Changes to a minibinder against Dictyostelia NADH dehydrogenase

Target, NADH dehydrogenase from Dictyostelia: MEPYSRAELIVSVDSIWSVCERTMYAFEKCKIDNGNDPQACLKYSVSVAGCTQKIMREITKTCKPELDKAVHCVEENNMRTLKCTKETEELFKCFKTNSFEKLVLLIIDLYKN

Starting minibinder: MTFKEFKELLKKFSEEELEEIEDEALEELEEIEKKSGSNPSSPFSNDFNGLYPQILYLIKEDKVLKKLK

Backbone model:
Amino acid sequence: MEPYSRAELIVSVDSIWSVCERTMYAFEKCKIDNGNDPQACLKYSVSVAGCTQKIMREITKTCKPELDKAVHCVEENNMRTLKCTKETEELFKCFKTNSFEKLVLLIIDLYKN
Amino acid sequence: MTFKEFKELLKKFSEEELEEIEDEALEELEEIEKKSGSNPSSPFSNDFNGLYPQILYLIKEDKVLKKLK
């Protein structure tokens, strides 16, 4: 659908990783096993991107004000999230409060197979 | 390492060390982006924004672990 900006993605890394870590581990293992083949891990990279899109959709829906504040801060600070710790922490707390448990259960269901 | 373990591990570093790690990780990510833009067969060329946070996190994790040695 609409691509998310780099700023939106970088401030959301903690939220994304907290839910998508299993897909990220699968991709990393594939890269270790297949090294230099750029096509070998394509399906795992698609899975990571799909999980990322789900998280960003929920953040945009439930935590838009916190997202926008964090995005503004990092855009003013050359994409350095550590200059924006308060804003990124508020975004992550909002995500955990409003979306985390729901998305974890949905993601676990998708990967039961 | 789990997300929670990683966040606890970061607390062992000074603010300056963490800023250096982020700077280095962002620079490495920019190099990966350049390779994707110049190589359309790259697995990153079509979905870099979808992979951006995953790649950044993995780079940061690697740099943190190397600094503990």

All structures and shifts in binding described here are computed predictions, not measurements.

1. The first round changes the binder by E19->D + E22->D + D23->P, and predicted affinity falls sharply. In the starting binder's second helix, E19 and D23 form salt bridges with target K83 and R80, while E22 hydrogen-bonds to target T81 and the backbone of T81 and L82. The variant cannot be placed reliably. Shorter acids may not reach their partners, and proline removes a charge and probably distorts the helix.

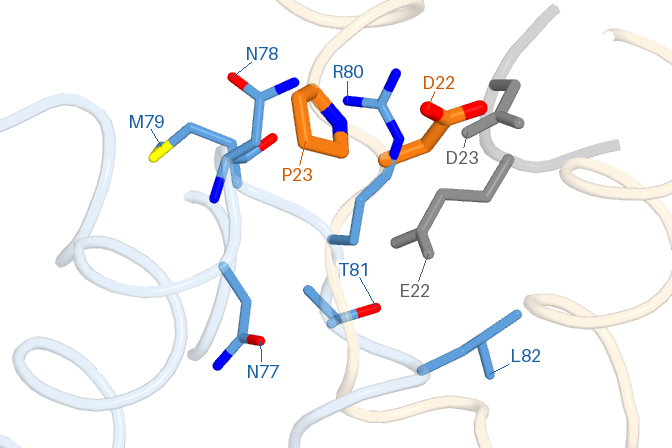
E22->D + D23->P overlaid on the earlier pose near target R80, T81 and L82, with old side chains gray, new ones orange and target residues blue. Here and below, any dashes link polar atoms that lie close in one sampled model; the text follows the consensus of the predictions, so the two can differ.

2. With F3->Y + L51->N + Y57->F + L58->K, computed binding is essentially unchanged, so the starting design remains the current lead. Binder Y3 adds a hydrogen bond to target D14, N51 trades packing against target S45 and V48 for a hydrogen bond to S45, and F57 loses target V13. Binder K58 lies against target E28, as leucine did. Polar gains may offset lost packing.

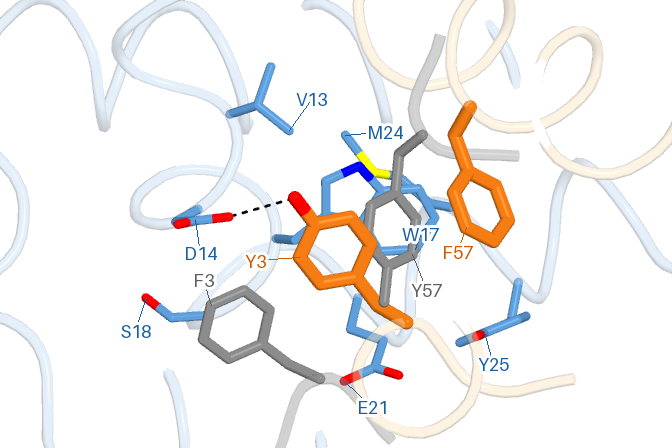
F3->Y + Y57->F beside target V13, D14 and W17.

3. Y57->G leaves predicted affinity about level and is not kept. The tyrosine rests on target V13 and W17, whereas glycine only grazes W17. Binder F6 gains contact with that tryptophan and may compensate, so a ring at 57 appears dispensable.

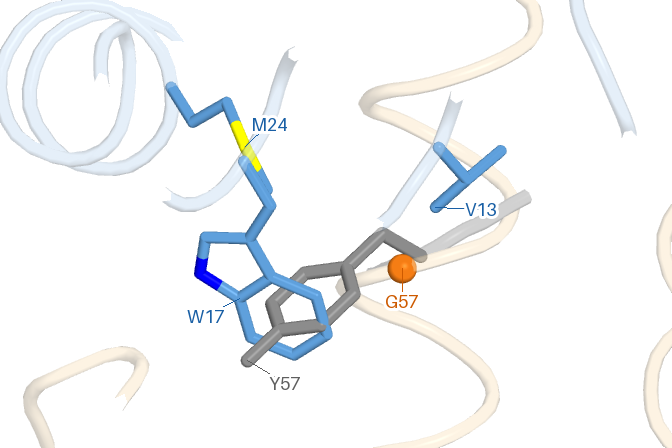
Y57->G beside target V13, W17 and M24.

4. F3->L + E22->L + Y57->F is strongly disfavored by the calculation, and no dependable complex emerges. Leucine at 22 cannot make the glutamate's hydrogen bonds to target T81 and L82, and leucine at 3 removes a ring from beside target W17. Either loss could contribute.

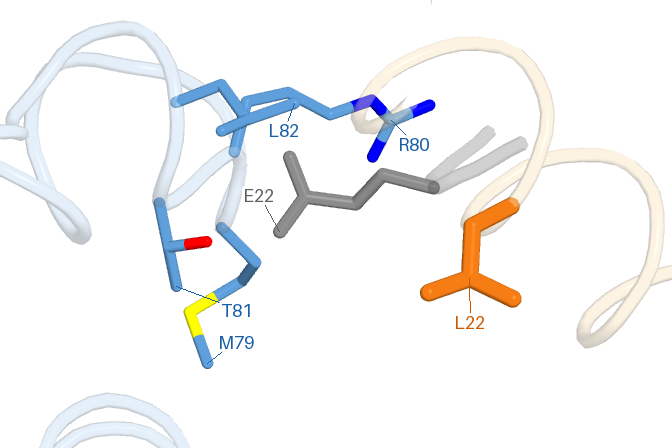
E22->L overlaid on the earlier pose near target R80, T81 and L82.

5. D23->R + E33->M is expected to give a weaker binder. The original acids pair with target R80 and R6, respectively. The new arrangement is uncertain, but methionine cannot form a salt bridge, and arginine at 23 would probably repel target R80.

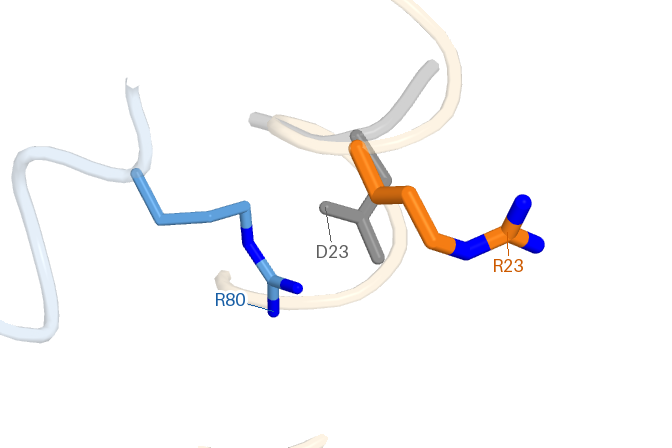
D23->R beside target R80.

6. For K7->D + L18->D, computed binding goes down steeply, leaving no trustworthy placement. Binder K7 pairs with target D14, so aspartate would turn attraction into repulsion. Binder L18 only brushes target L82, but a charge there might disturb the binder's own packing.

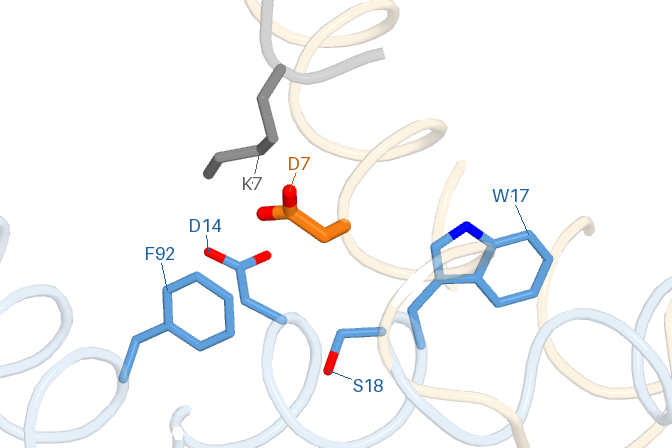
K7->D overlaid on the earlier pose near target D14 and W17.

7. F3->Y + L58->F is superior by the score and becomes the current lead. Binder Y3 retains packing against target D14 and W17, reaches V13, and hydrogen-bonds to D14 and, through its backbone, to target E21. Where leucine met only target E28, binder F58 also covers target W17 and Y25. A hydroxyl beside an acid and a ring among aromatics both seem suitable, though this round cannot separate their contributions.

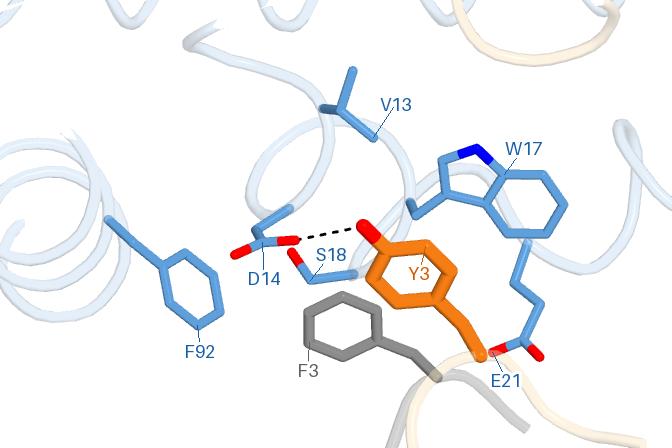
F3->Y beside target V13, D14, W17 and E21.

8. Predicted affinity falls with L51->V + I55->V + Y57->L. The shorter V51 keeps target S45 and V48 but loses F27, and V55 gives up a faint contact with target K31. Binder L57 packs against target V13 and W17 without the tyrosine's hydrogen bond to target Y25. Binder Y3 also loses its bond to target D14, so several small losses may add up.

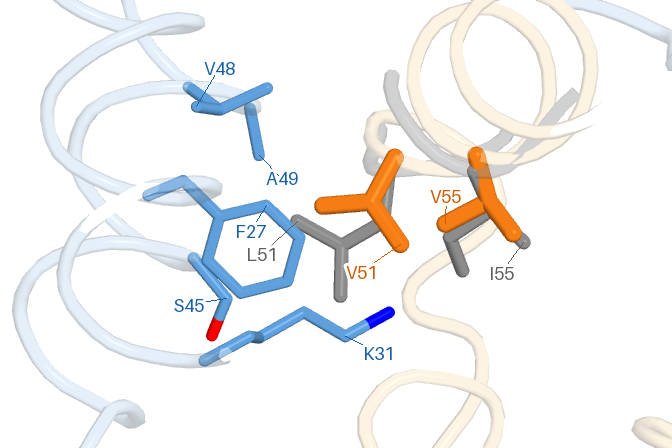
L51->V + I55->V near target F27, K31, S45 and V48.

9. E19->D + E61->I is inferior by the score. Binder D19 preserves the salt bridge to target K83, and position 61 still only skims target Y25, so the changed residues' contacts do not explain the result. Losses elsewhere may matter: binder L26 leaves target R80, and binder P53 loses its hydrogen bond to target W17 and its packing against T52.

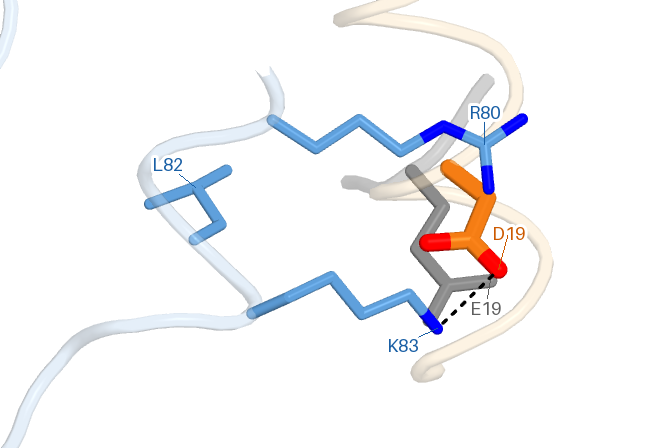
E19->D near target R80, L82 and K83.

10. L18->M + E22->Y + L26->W + F58->I is expected to yield a much weaker binder. No reliable bound structure is found. Bulky rings at 22 and 26 may crowd target M79 through L82 while sacrificing the glutamate's hydrogen bonds, and isoleucine at 58 removes the ring lying against target W17 and Y25.

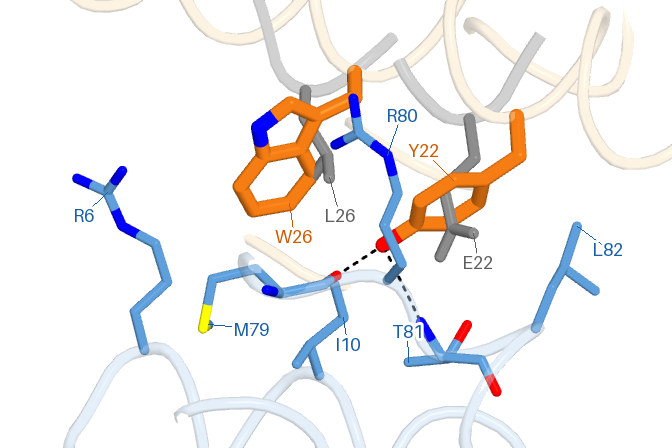
E22->Y + L26->W near target M79, R80, T81 and L82.

11. The calculation heavily disfavors E22->V + L51->F, and the binding geometry is unresolved. Valine's side chain cannot accept the hydrogen bonds that target T81 offers to glutamate. Phenylalanine may also be too large for the space that binder L51 fills among target F27, S45 and V48.

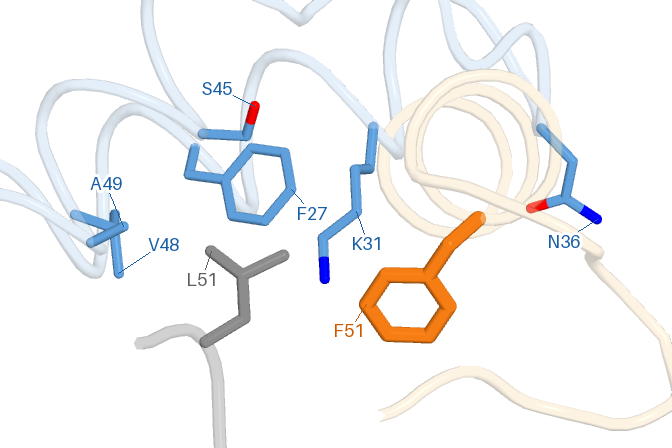
L51->F overlaid on the earlier pose near target F27, S45 and V48.

12. With L26->K + D47->M, computed binding goes down. Binder K26 exchanges packing against target M79 and R80 for hydrogen bonds to the backbone of target N78 and M79. Position 47, previously just brushing target A49, now meets target M1 and V46. Meanwhile binder E22 loses its hold on target R80 and T81, which may outweigh the new contacts.

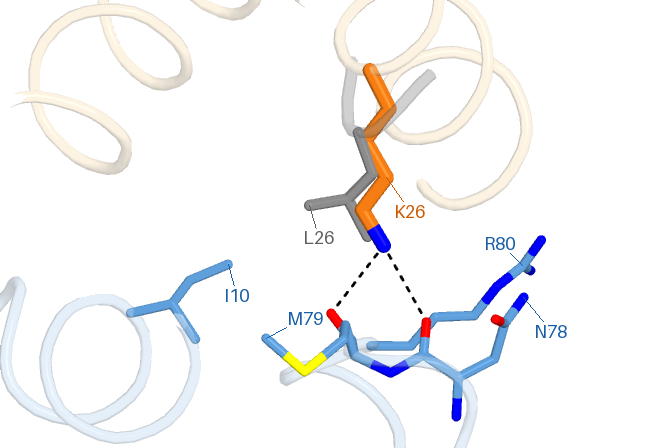
L26->K beside target N78, M79 and R80.

13. E22->D + D23->E + D47->I is far inferior by the score and has no convincing placement. The acids facing target R80 and T81 keep their charge but swap lengths, suggesting that reach matters. However, isoleucine at 47, where aspartate hardly meets the target, could also upset the binder's loop.

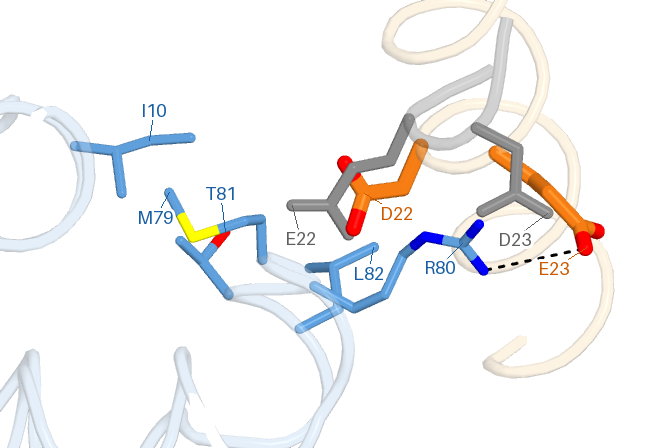
E22->D + D23->E near target R80, T81 and L82.

14. After E22->K + L26->F, predicted affinity falls a long way, and the binder's position becomes uncertain. Lysine would put a positive charge by target R80 and cannot accept hydrogen bonds from target T81. Phenylalanine may also fit against target M79 and R80 less well than leucine.

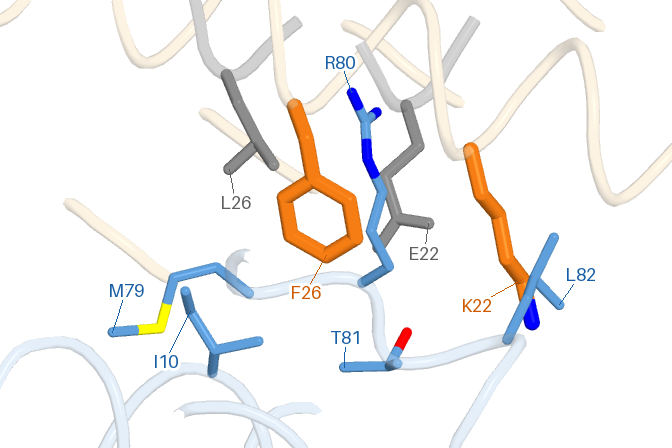
E22->K + L26->F near target M79, R80 and T81.

15. Y3->F + L56->A + E61->D is strongly disfavored by the calculation, with no credible complex. Phenylalanine lacks the hydroxyl that bonds to target D14, alanine probably cannot cover target I10 as leucine does, and binder E61 has little contact to lose. Since the starting design is placed well with F3, the hydroxyl alone seems unlikely to explain the drop.

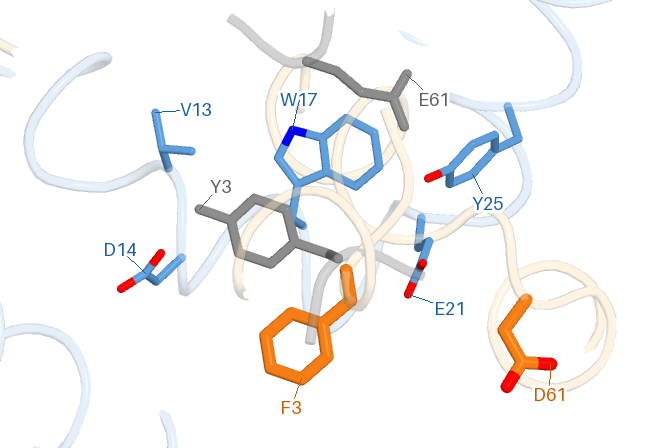
Y3->F + E61->D overlaid on the earlier pose near target D14, W17 and Y25.

16. Y3->R + L26->I + Y52->F + Y57->A is expected to make a weaker binder. Binder R3 forms a salt bridge with target D14 but loses V13 and E21. Binder I26 loses target R80, and A57 cannot hydrogen-bond to target Y25, while F52 preserves packing against target R6, L9 and I10. The new charge pair apparently does not repay the losses.

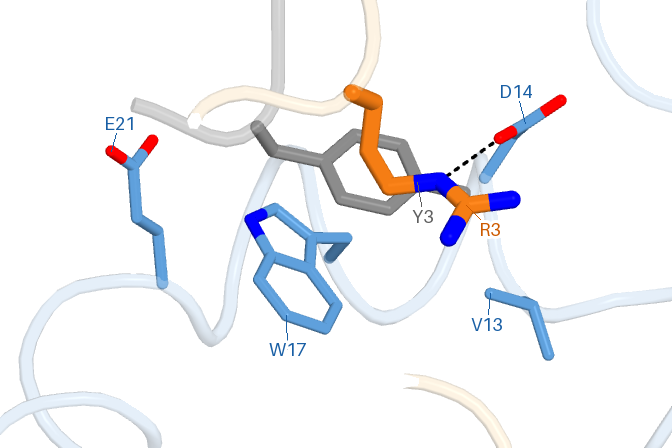
Y3->R beside target V13, D14, W17 and E21.

17. With L29->I, predicted affinity rises, and this design becomes the current lead. Neither side chain touches the target consistently, and binder Y52 even loses contact with target L9. The contacts do not explain the gain, though altered packing within the binder is a possibility.

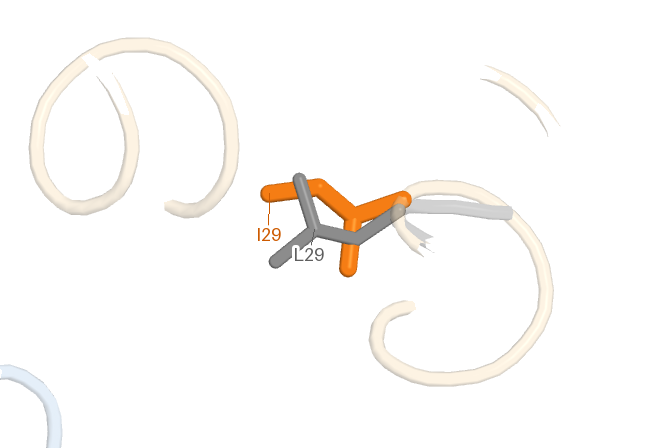
L29->I, with no target residue near enough to draw.

18. E15->K + P43->I + Y57->V is favored by the calculation, and all three changes are kept. Binder I43 adds target F27 to the proline's contact with target P38, and K15 newly grazes target L82. Binder V57 stays against target W17 without the hydrogen bond to Y25, while binder F58 gains target M24. Broader hydrophobic packing is a plausible cause, though no change is isolated.

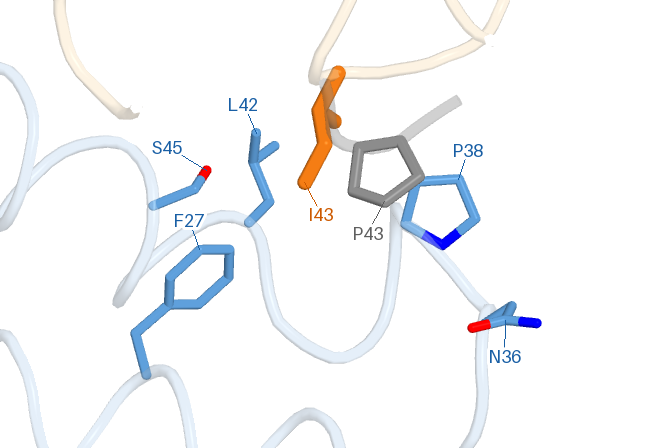
P43->I beside target F27 and P38.

19. For A25->S + E33->S + F44->Y + E61->M, computed binding goes up, and the changes carry forward. Binder Y44 keeps its ring on target F27 and adds a hydrogen bond to target K31. Binder S33 replaces a salt bridge to target R6 with a hydrogen bond, and binder F48 now packs against that arginine. Binder M61 gives up a hydrogen bond to target Y25, and position 25 of the binder stays off the interface. The added contacts may together outweigh the losses.

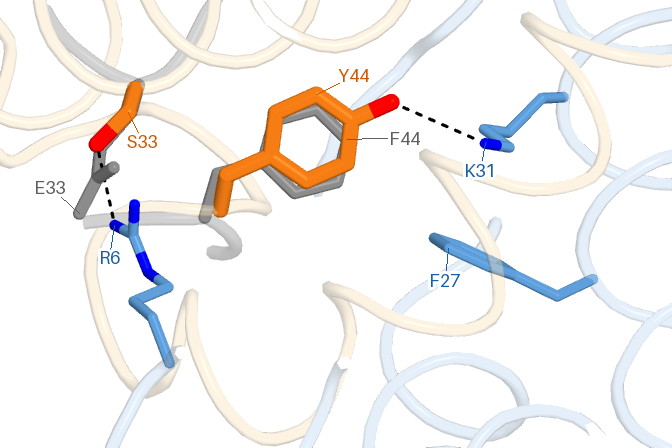
F44->Y + E33->S near target R6, F27 and K31.

The round 19 design is the best overall, with a confidently modelled interface and much higher predicted affinity than the start: MTYKEFKELLKKFSKEELEEIEDESLEEIEEISKKSGSNPSSIYSNDFNGLYPQILVFIKMDKVLKKLK

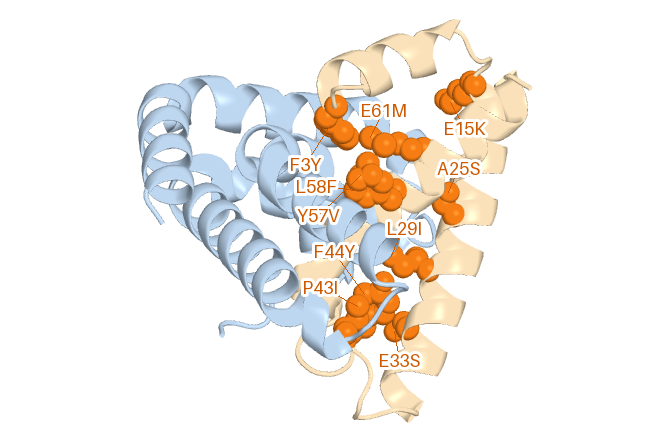
The final complex, with the target pale blue, the binder pale orange and side chains that differ from the start as orange spheres.

The predictions favor acids on the binder's second helix facing target R80 through K83: E22 for hydrogen bonds to target T81 and the nearby backbone, and E19 and D23 for salt bridges, with L26 packing alongside. On the first helix, they favor Y3 against target D14 and W17, and a positive K7 paired with D14.

They also favor broad hydrophobic cover: binder L51 on target F27 and V48, Y52 and L56 on target I10, and an aromatic F58 across target W17, M24 and Y25. Binder I43 and Y44 suit target F27 and K31, while binder N49 and Q54, never varied, supply further hydrogen bonds. Position 57 can be small, and serine can serve at 33.

The calculations argue most consistently against replacing binder E22: every such variant fares far worse, although each carries other changes too. They also discourage reversing the charge at 7 or 23, proline in the second helix, large rings at 26, and trimming L51 or L56, all likewise inferred from combined changes.